# Designing a helical minibinder against a Pseudomonas DUF7693 protein

This site on a DUF7693 domain-containing protein from Pseudomonas poses a problem of mixed chemistry. Carboxylates, histidines and arginines lie among loops and a few hydrophobic side chains, so a binder must pack closely against a largely polar surface while accommodating charges of both signs.

Target sequence: MTNDRFLTAREVYQLLKDIALGVQLLRKAGQRGWSGEGSGAVALDVEGWRLVLYNELGHLDHCSECTSPEGRRGDHERWARFGTDPTQLLSQWERGQLERLLQAL

Starting 94-residue minibinder: SLRKMRAQVRVIQRLAREIDAVASAPDGGSEAARNVVRFIQIRMGRLVDVLAEAGAREHPDAARRVRELREEFERDPGLYRSVAERAREVVAAA

The predicted pose of the binder on its target:
Amino acid sequence: MTNDRFLTAREVYQLLKDIALGVQLLRKAGQRGWSGEGSGAVALDVEGWRLVLYNELGHLDHCSECTSPEGRRGDHERWARFGTDPTQLLSQWERGQLERLLQAL
Amino acid sequence: SLRKMRAQVRVIQRLAREIDAVASAPDGGSEAARNVVRFIQIRMGRLVDVLAEAGAREHPDAARRVRELREEFERDPGLYRSVAERAREVVAAA
């Protein structure tokens, strides 16, 4: 049932893990940064990936959407309806590392 | 610390309202809707943990009460409304 153009939550989780481990490098793509006092979607570039993460008062709440370099796409609504989320599989350490990297942008 | 805790309570209350909105929609009884609710409940639990951490140093009694709420919520995610209101009350009393 998976469309070849659909990017699964597990595939995005692997990207997030690689970012946490320093294998892939995170860069800000839009004007909004990651603030401990703000909330909202933050647009990011990761070596050809487009990644939008939702900041909730400094904490990684969920992944809003992601587009792979070859144009496959997923978003929060579609993942959530399947009971999945790219951030659910992150370990406590991986989540913390991502939050530190995001705050450093 | 109280300002941060109050902001986090507002987010927790918003998530409880989001669950209500999903459950009251025309397809609210569908498997997809139940999955969305489950995900919102998971996010809410994480934020309740964050609330306890935010109060741990300056408001340890409030933090302890919030951790107790988290344990109740873990056992029964259907308590999301009650947990959100009780979290507000704990912080208001701090």

All structures and outcomes here come from computational predictions of the interface, not from measurements. The starting binder touches the target mainly through helix 2, with support from helix 1 and a loop. Edits always refer to the binder, and each mutant is compared with the parent sequence, meaning the best design up to that point.

1. The A32S form of the binder is predicted to grip the target about as tightly as the parent sequence. A32, in helix 2, rests against target R81, whereas serine only grazes it. This small contact seems to contribute little, and alanine stays.

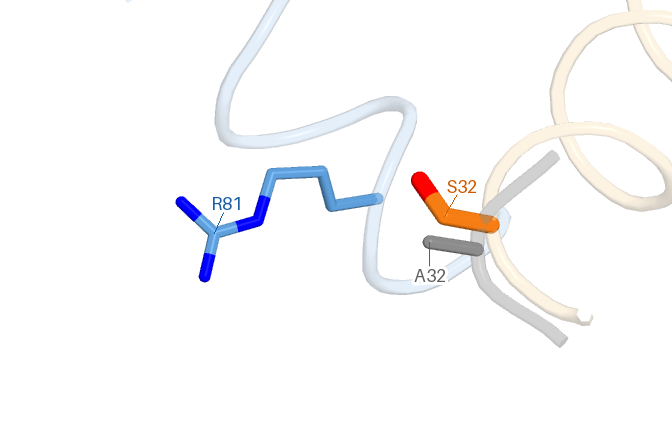
A32S beside target R81, with the old side chain in gray, the new one in orange and target residues in blue. The close-ups each come from a single predicted structure, whose polar contacts are dashed; some don't hold up in repeat predictions, and the text doesn't count them.

2. Should the binder carry L47M, its predicted affinity rises sharply. Leucine at this helix 2 position hardly reaches target D61, while methionine settles against target E56. Its longer, unbranched chain probably finds packing that leucine cannot. L47M enters the parent sequence.

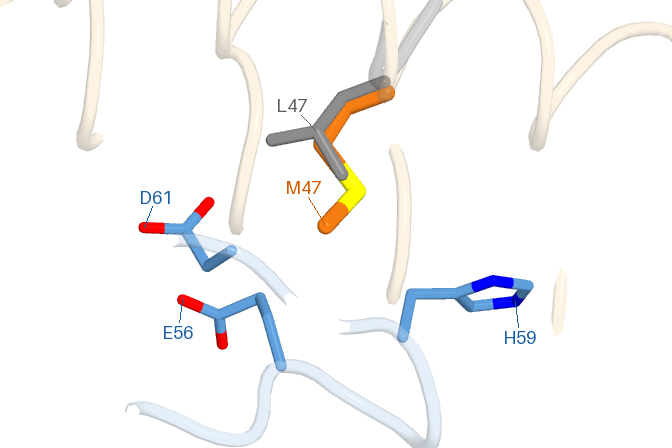
L47M with target E56, H59 and D61.

3. Modelled engagement of the target by A32L/V36F/F39Y drops steeply. In the parent's helix 2, A32 meets target R81, V36 brushes target A80, and F39 covers target A80, G83, T84, D85 and Q88. The mutant cannot be placed reliably. Three larger side chains may crowd this face, but none can be blamed individually. All are dropped.

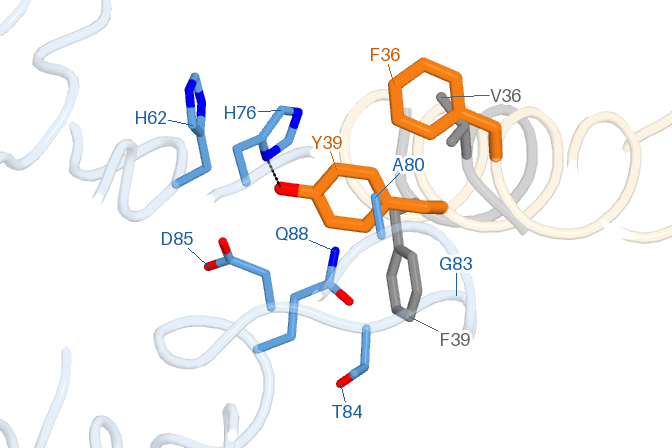
F39Y and V36F near target H62, H76, A80, G83, T84, D85 and Q88.

4. Predicted binding after A7S/R38I/F39Y is far worse than that of the parent sequence. Binder A7, in helix 1, only skims target L57, and binder R38 skims target G83 and Q88. The mutant has no dependable binding mode and is discarded. F39Y recurs from mutant 3, casting suspicion on its added hydroxyl, although neither mutant isolates it.

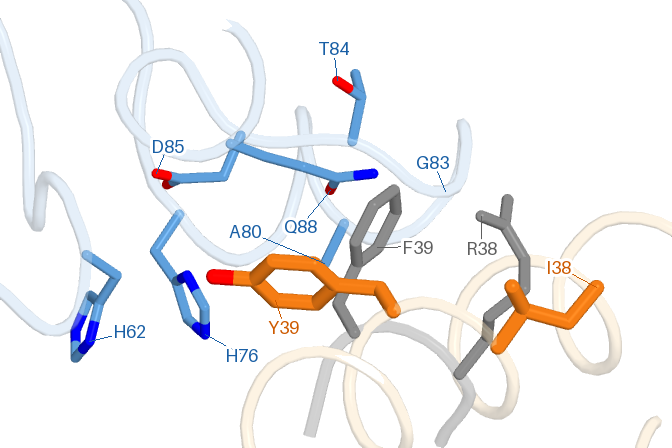
F39Y and R38I near target H62, H76, A80, G83, T84, D85 and Q88.

5. Benchmarked against the parent sequence, V11A ranks far lower for predicted binding. Valine in helix 1 lies against target E56 and L57; alanine barely reaches E56. Binder R43 also loses its packing against target D61, and a salt bridge gained between binder D27 and target R81 does not compensate. Valine's bulk probably helps seat the helices, and it stays.

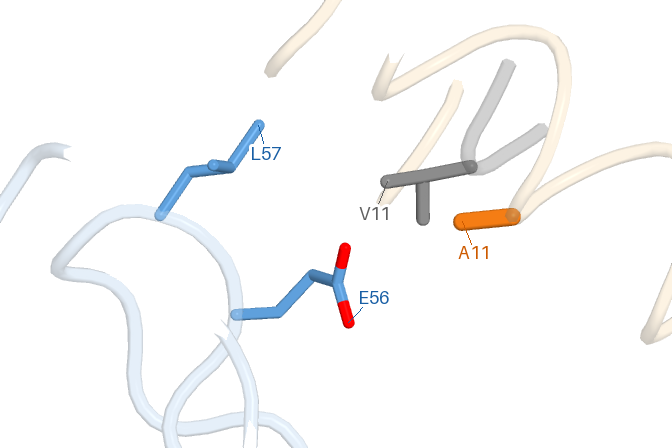
V11A with target E56 and L57.

6. R43K is predicted to weaken binding greatly. The helix 2 arginine lies against target D61 and H62 and forms a salt bridge with D61. Lysine keeps the D61 contacts but loses H62. Binder M47 also leaves target E56, although binder R46 gains a hydrogen bond to target Q88. Charge alone appears insufficient, perhaps because arginine's flat guanidinium group also supplies packing. R43 stays.

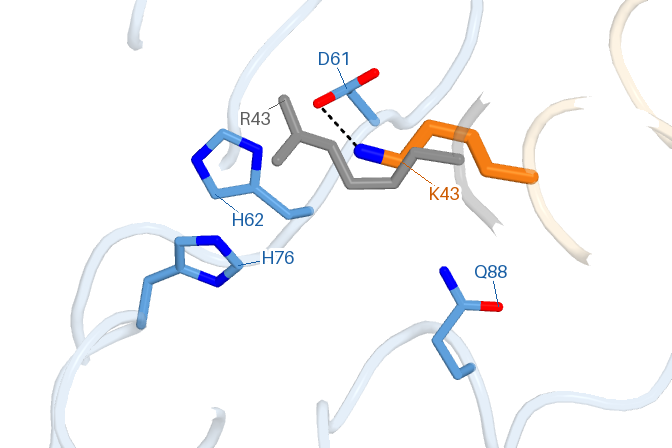
R43K with target D61, H62, H76 and Q88.

7. The Q8D/A32I/F39L form is predicted to hold the target far less tightly. Binder position 8 still grazes target L57, and position 32 still meets target R81. L39 keeps target A80, G83 and T84 but gives up D85 and Q88. The binder shifts, and its M47 loses target E56. That movement may explain the loss, but this mutant cannot show which edit causes it. The set is rejected.

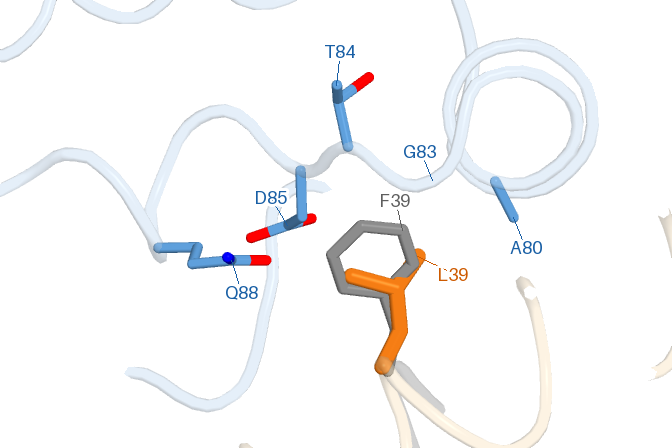
F39L with target A80, G83, T84, D85 and Q88.

8. Should the binder carry M47Q, its expected affinity falls. Glutamine trades methionine's packing against target E56 for a hydrogen bond to target D61. The side chains are similar in length, so the new bond probably fails to repay the lost packing and the cost of stripping water from an amide. M47 stays.

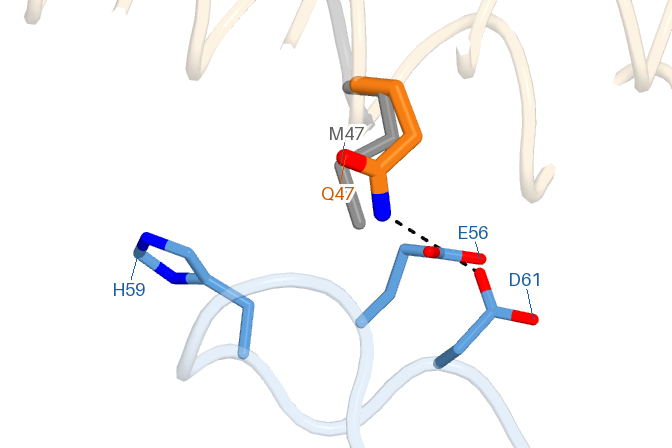
M47Q with target E56, H59 and D61.

9. Computed engagement by V11R/R43L/R46E wanes sharply. The edits replace the valine against target E56 and L57, the arginine paired with target D61, and binder R46, which hydrogen-bonds to the D61 backbone and lies against target R95. Glutamate could in principle attract R95, but no reliable complex emerges to show this. The individual effects cannot be separated, and none of the edits is kept.

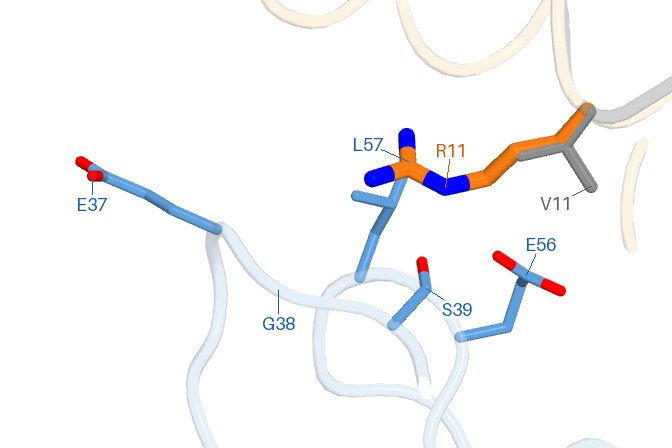
V11R, overlaid on the earlier design's pose, with target E37, G38, S39, E56 and L57.

10. Predicted binding after F39L alone is better than that of the parent sequence. Leucine retains target A80, G83 and D85 while giving up T84 and Q88, and binder V36 now rests against target R81. The smaller hydrophobic side chain may let helix 2 settle more comfortably. The loss in mutant 7 therefore seems to depend on Q8D, A32I or both. F39L is carried forward.

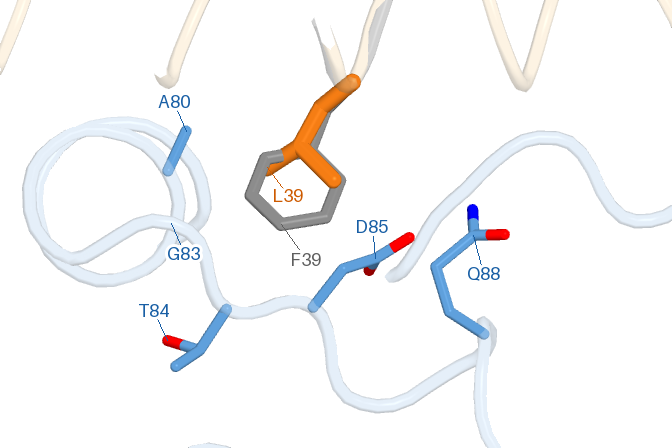
F39L with target A80, G83, T84, D85 and Q88.

11. Set against the parent sequence, K4Y ranks about equally for predicted binding. The helix 1 lysine has no lasting target contact, whereas tyrosine hydrogen-bonds to target H59 and the backbone of target L57. These bonds may merely replace ones to water. K4 stays.

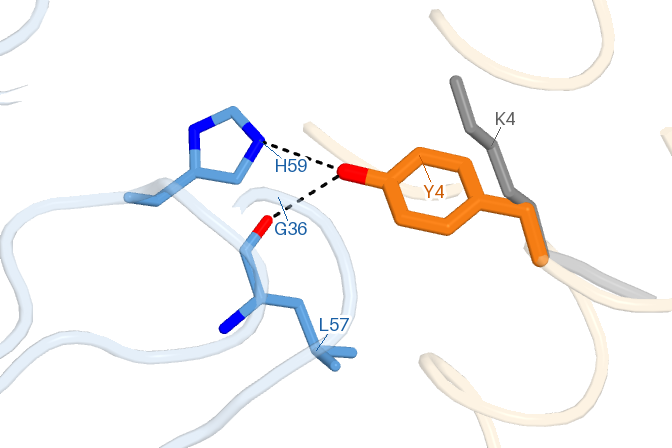
K4Y with target G36, L57 and H59.

12. In the computational screen, R43W weakens binding severely. Tryptophan cannot reproduce arginine's salt bridge to target D61, and its rigid ring may fit poorly here. The mutant has no trustworthy placement, so this explanation remains an inference. R43 is retained.

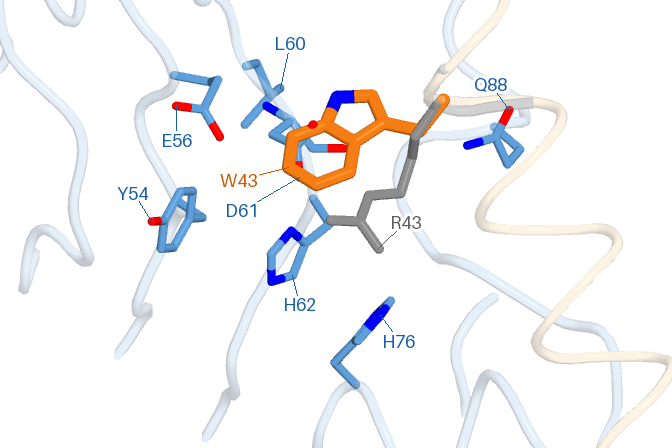
R43W, overlaid on the earlier design's pose, with target Y54, E56, L60, D61, H62, H76 and Q88.

13. The L39A form is predicted to grip far less tightly. Leucine covers target A80, G83 and D85, but alanine only brushes A80. Added packing between binder N35 and target R81 does not make up the difference. Together with mutant 10, this suggests that position 39 prefers intermediate bulk. L39 stays.

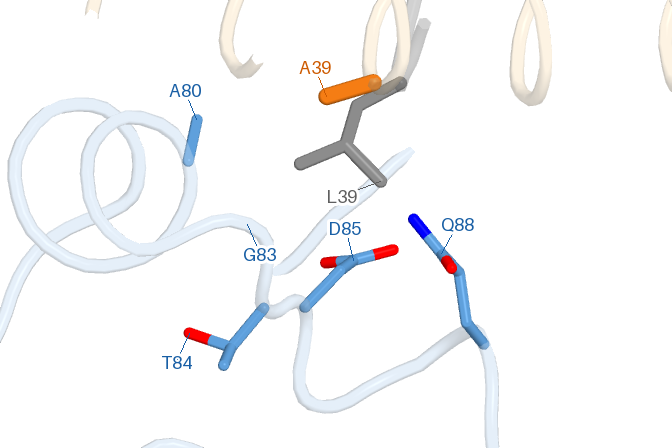
L39A with target A80, G83, T84, D85 and Q88.

14. Should the binder carry R46F, its predicted affinity falls steeply. R46, in helix 2, lies against target R95 despite their like charges. Phenylalanine removes that apparent repulsion, yet the mutant finds no convincing binding mode. Arginines can stack on one another, but the contacts do not establish why the loss is so large. R46 stays.

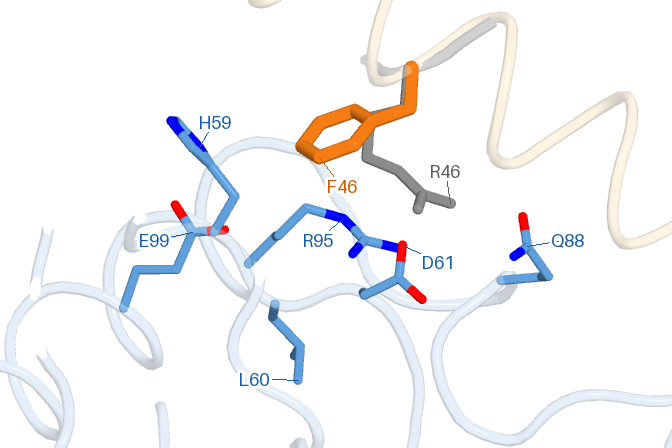
R46F, overlaid on the earlier design's pose, with target H59, L60, D61, Q88, R95 and E99.

15. Modelled engagement by Q13E/L15F/D27E strengthens. In helix 1, position 13 has no persistent target contact before or after, while F15 gains a glancing touch on target D61. In the loop, E27 loses the faint contact that D27 makes with target R81. These contacts do not explain the gain, and no single edit can be credited. All three are carried forward.

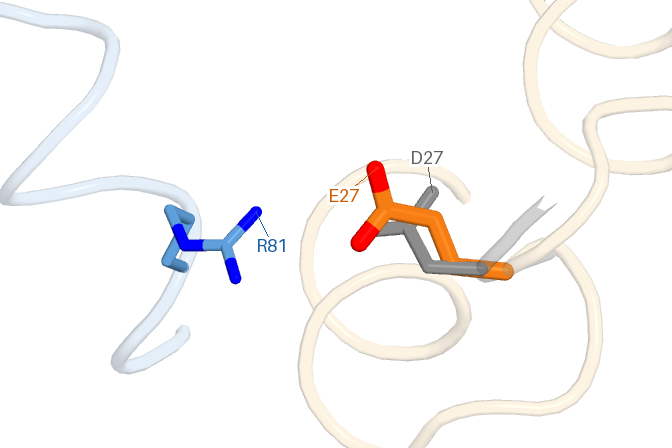
D27E with target R81.

16. Predicted binding after N35I/R43H/R46H is far worse than that of the parent sequence. Binder N35 hydrogen-bonds to the backbone of target R81 and lies against target F82 and G83; isoleucine's side chain cannot form that bond. Histidines, shorter and mostly neutral, probably substitute poorly for the arginines facing target D61 and R95. No reliable complex emerges, the causes remain entangled, and the set is dropped.

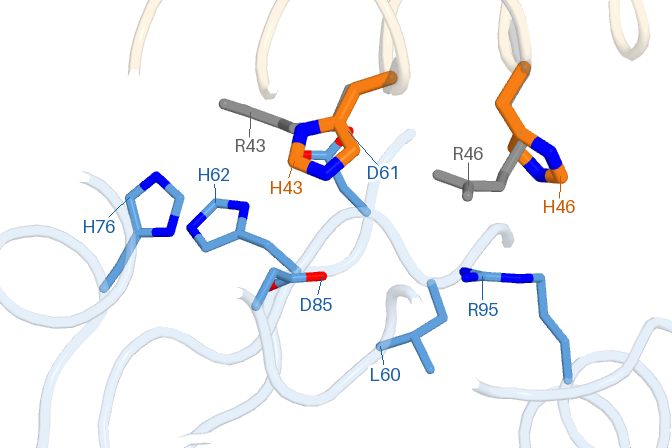
R43H and R46H, overlaid on the earlier design's pose, with target L60, D61, H62, H76, D85 and R95.

The best design overall is mutant 15, which carries Q13E/L15F/D27E/F39L/L47M relative to the start. It is predicted to bind far better than the starting binder, and its interface is modelled with confidence.

Final sequence: SLRKMRAQVRVIERFAREIDAVASAPEGGSEAARNVVRLIQIRMGRMVDVLAEAGAREHPDAARRVRELREEFERDPGLYRSVAERAREVVAAA

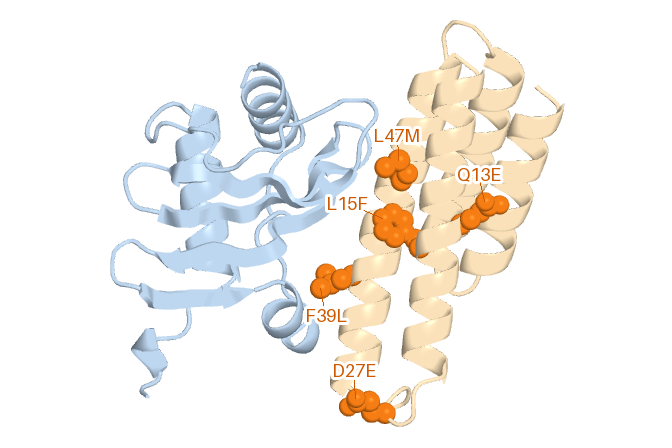
The final complex, with the target in pale blue, the binder in pale orange and side chains that differ from the start as orange spheres.

Against this target, the predictions favor well-sized hydrophobic side chains around an arginine salt bridge. On the binder, that means methionine at 47 against target E56, leucine at 39 over target A80 and the G83–D85 loop, valine at 11 against target E56 and L57, and arginine at 43 paired with target D61. Binder R46 is worth keeping despite its proximity to target R95. Binder R14 pairs with target E56 and binder N35 bonds to the target R81 backbone, though neither is tested alone.

The predictions disfavor alanine at 11 or 39, lysine or tryptophan at 43, phenylalanine at 46, and leucine or glutamine at 47. Tyrosine at 39 and larger residues at 32 are suspect, but appear only alongside other edits. An added hydrogen bond does not by itself improve predicted binding, so avoid trading established packing for one.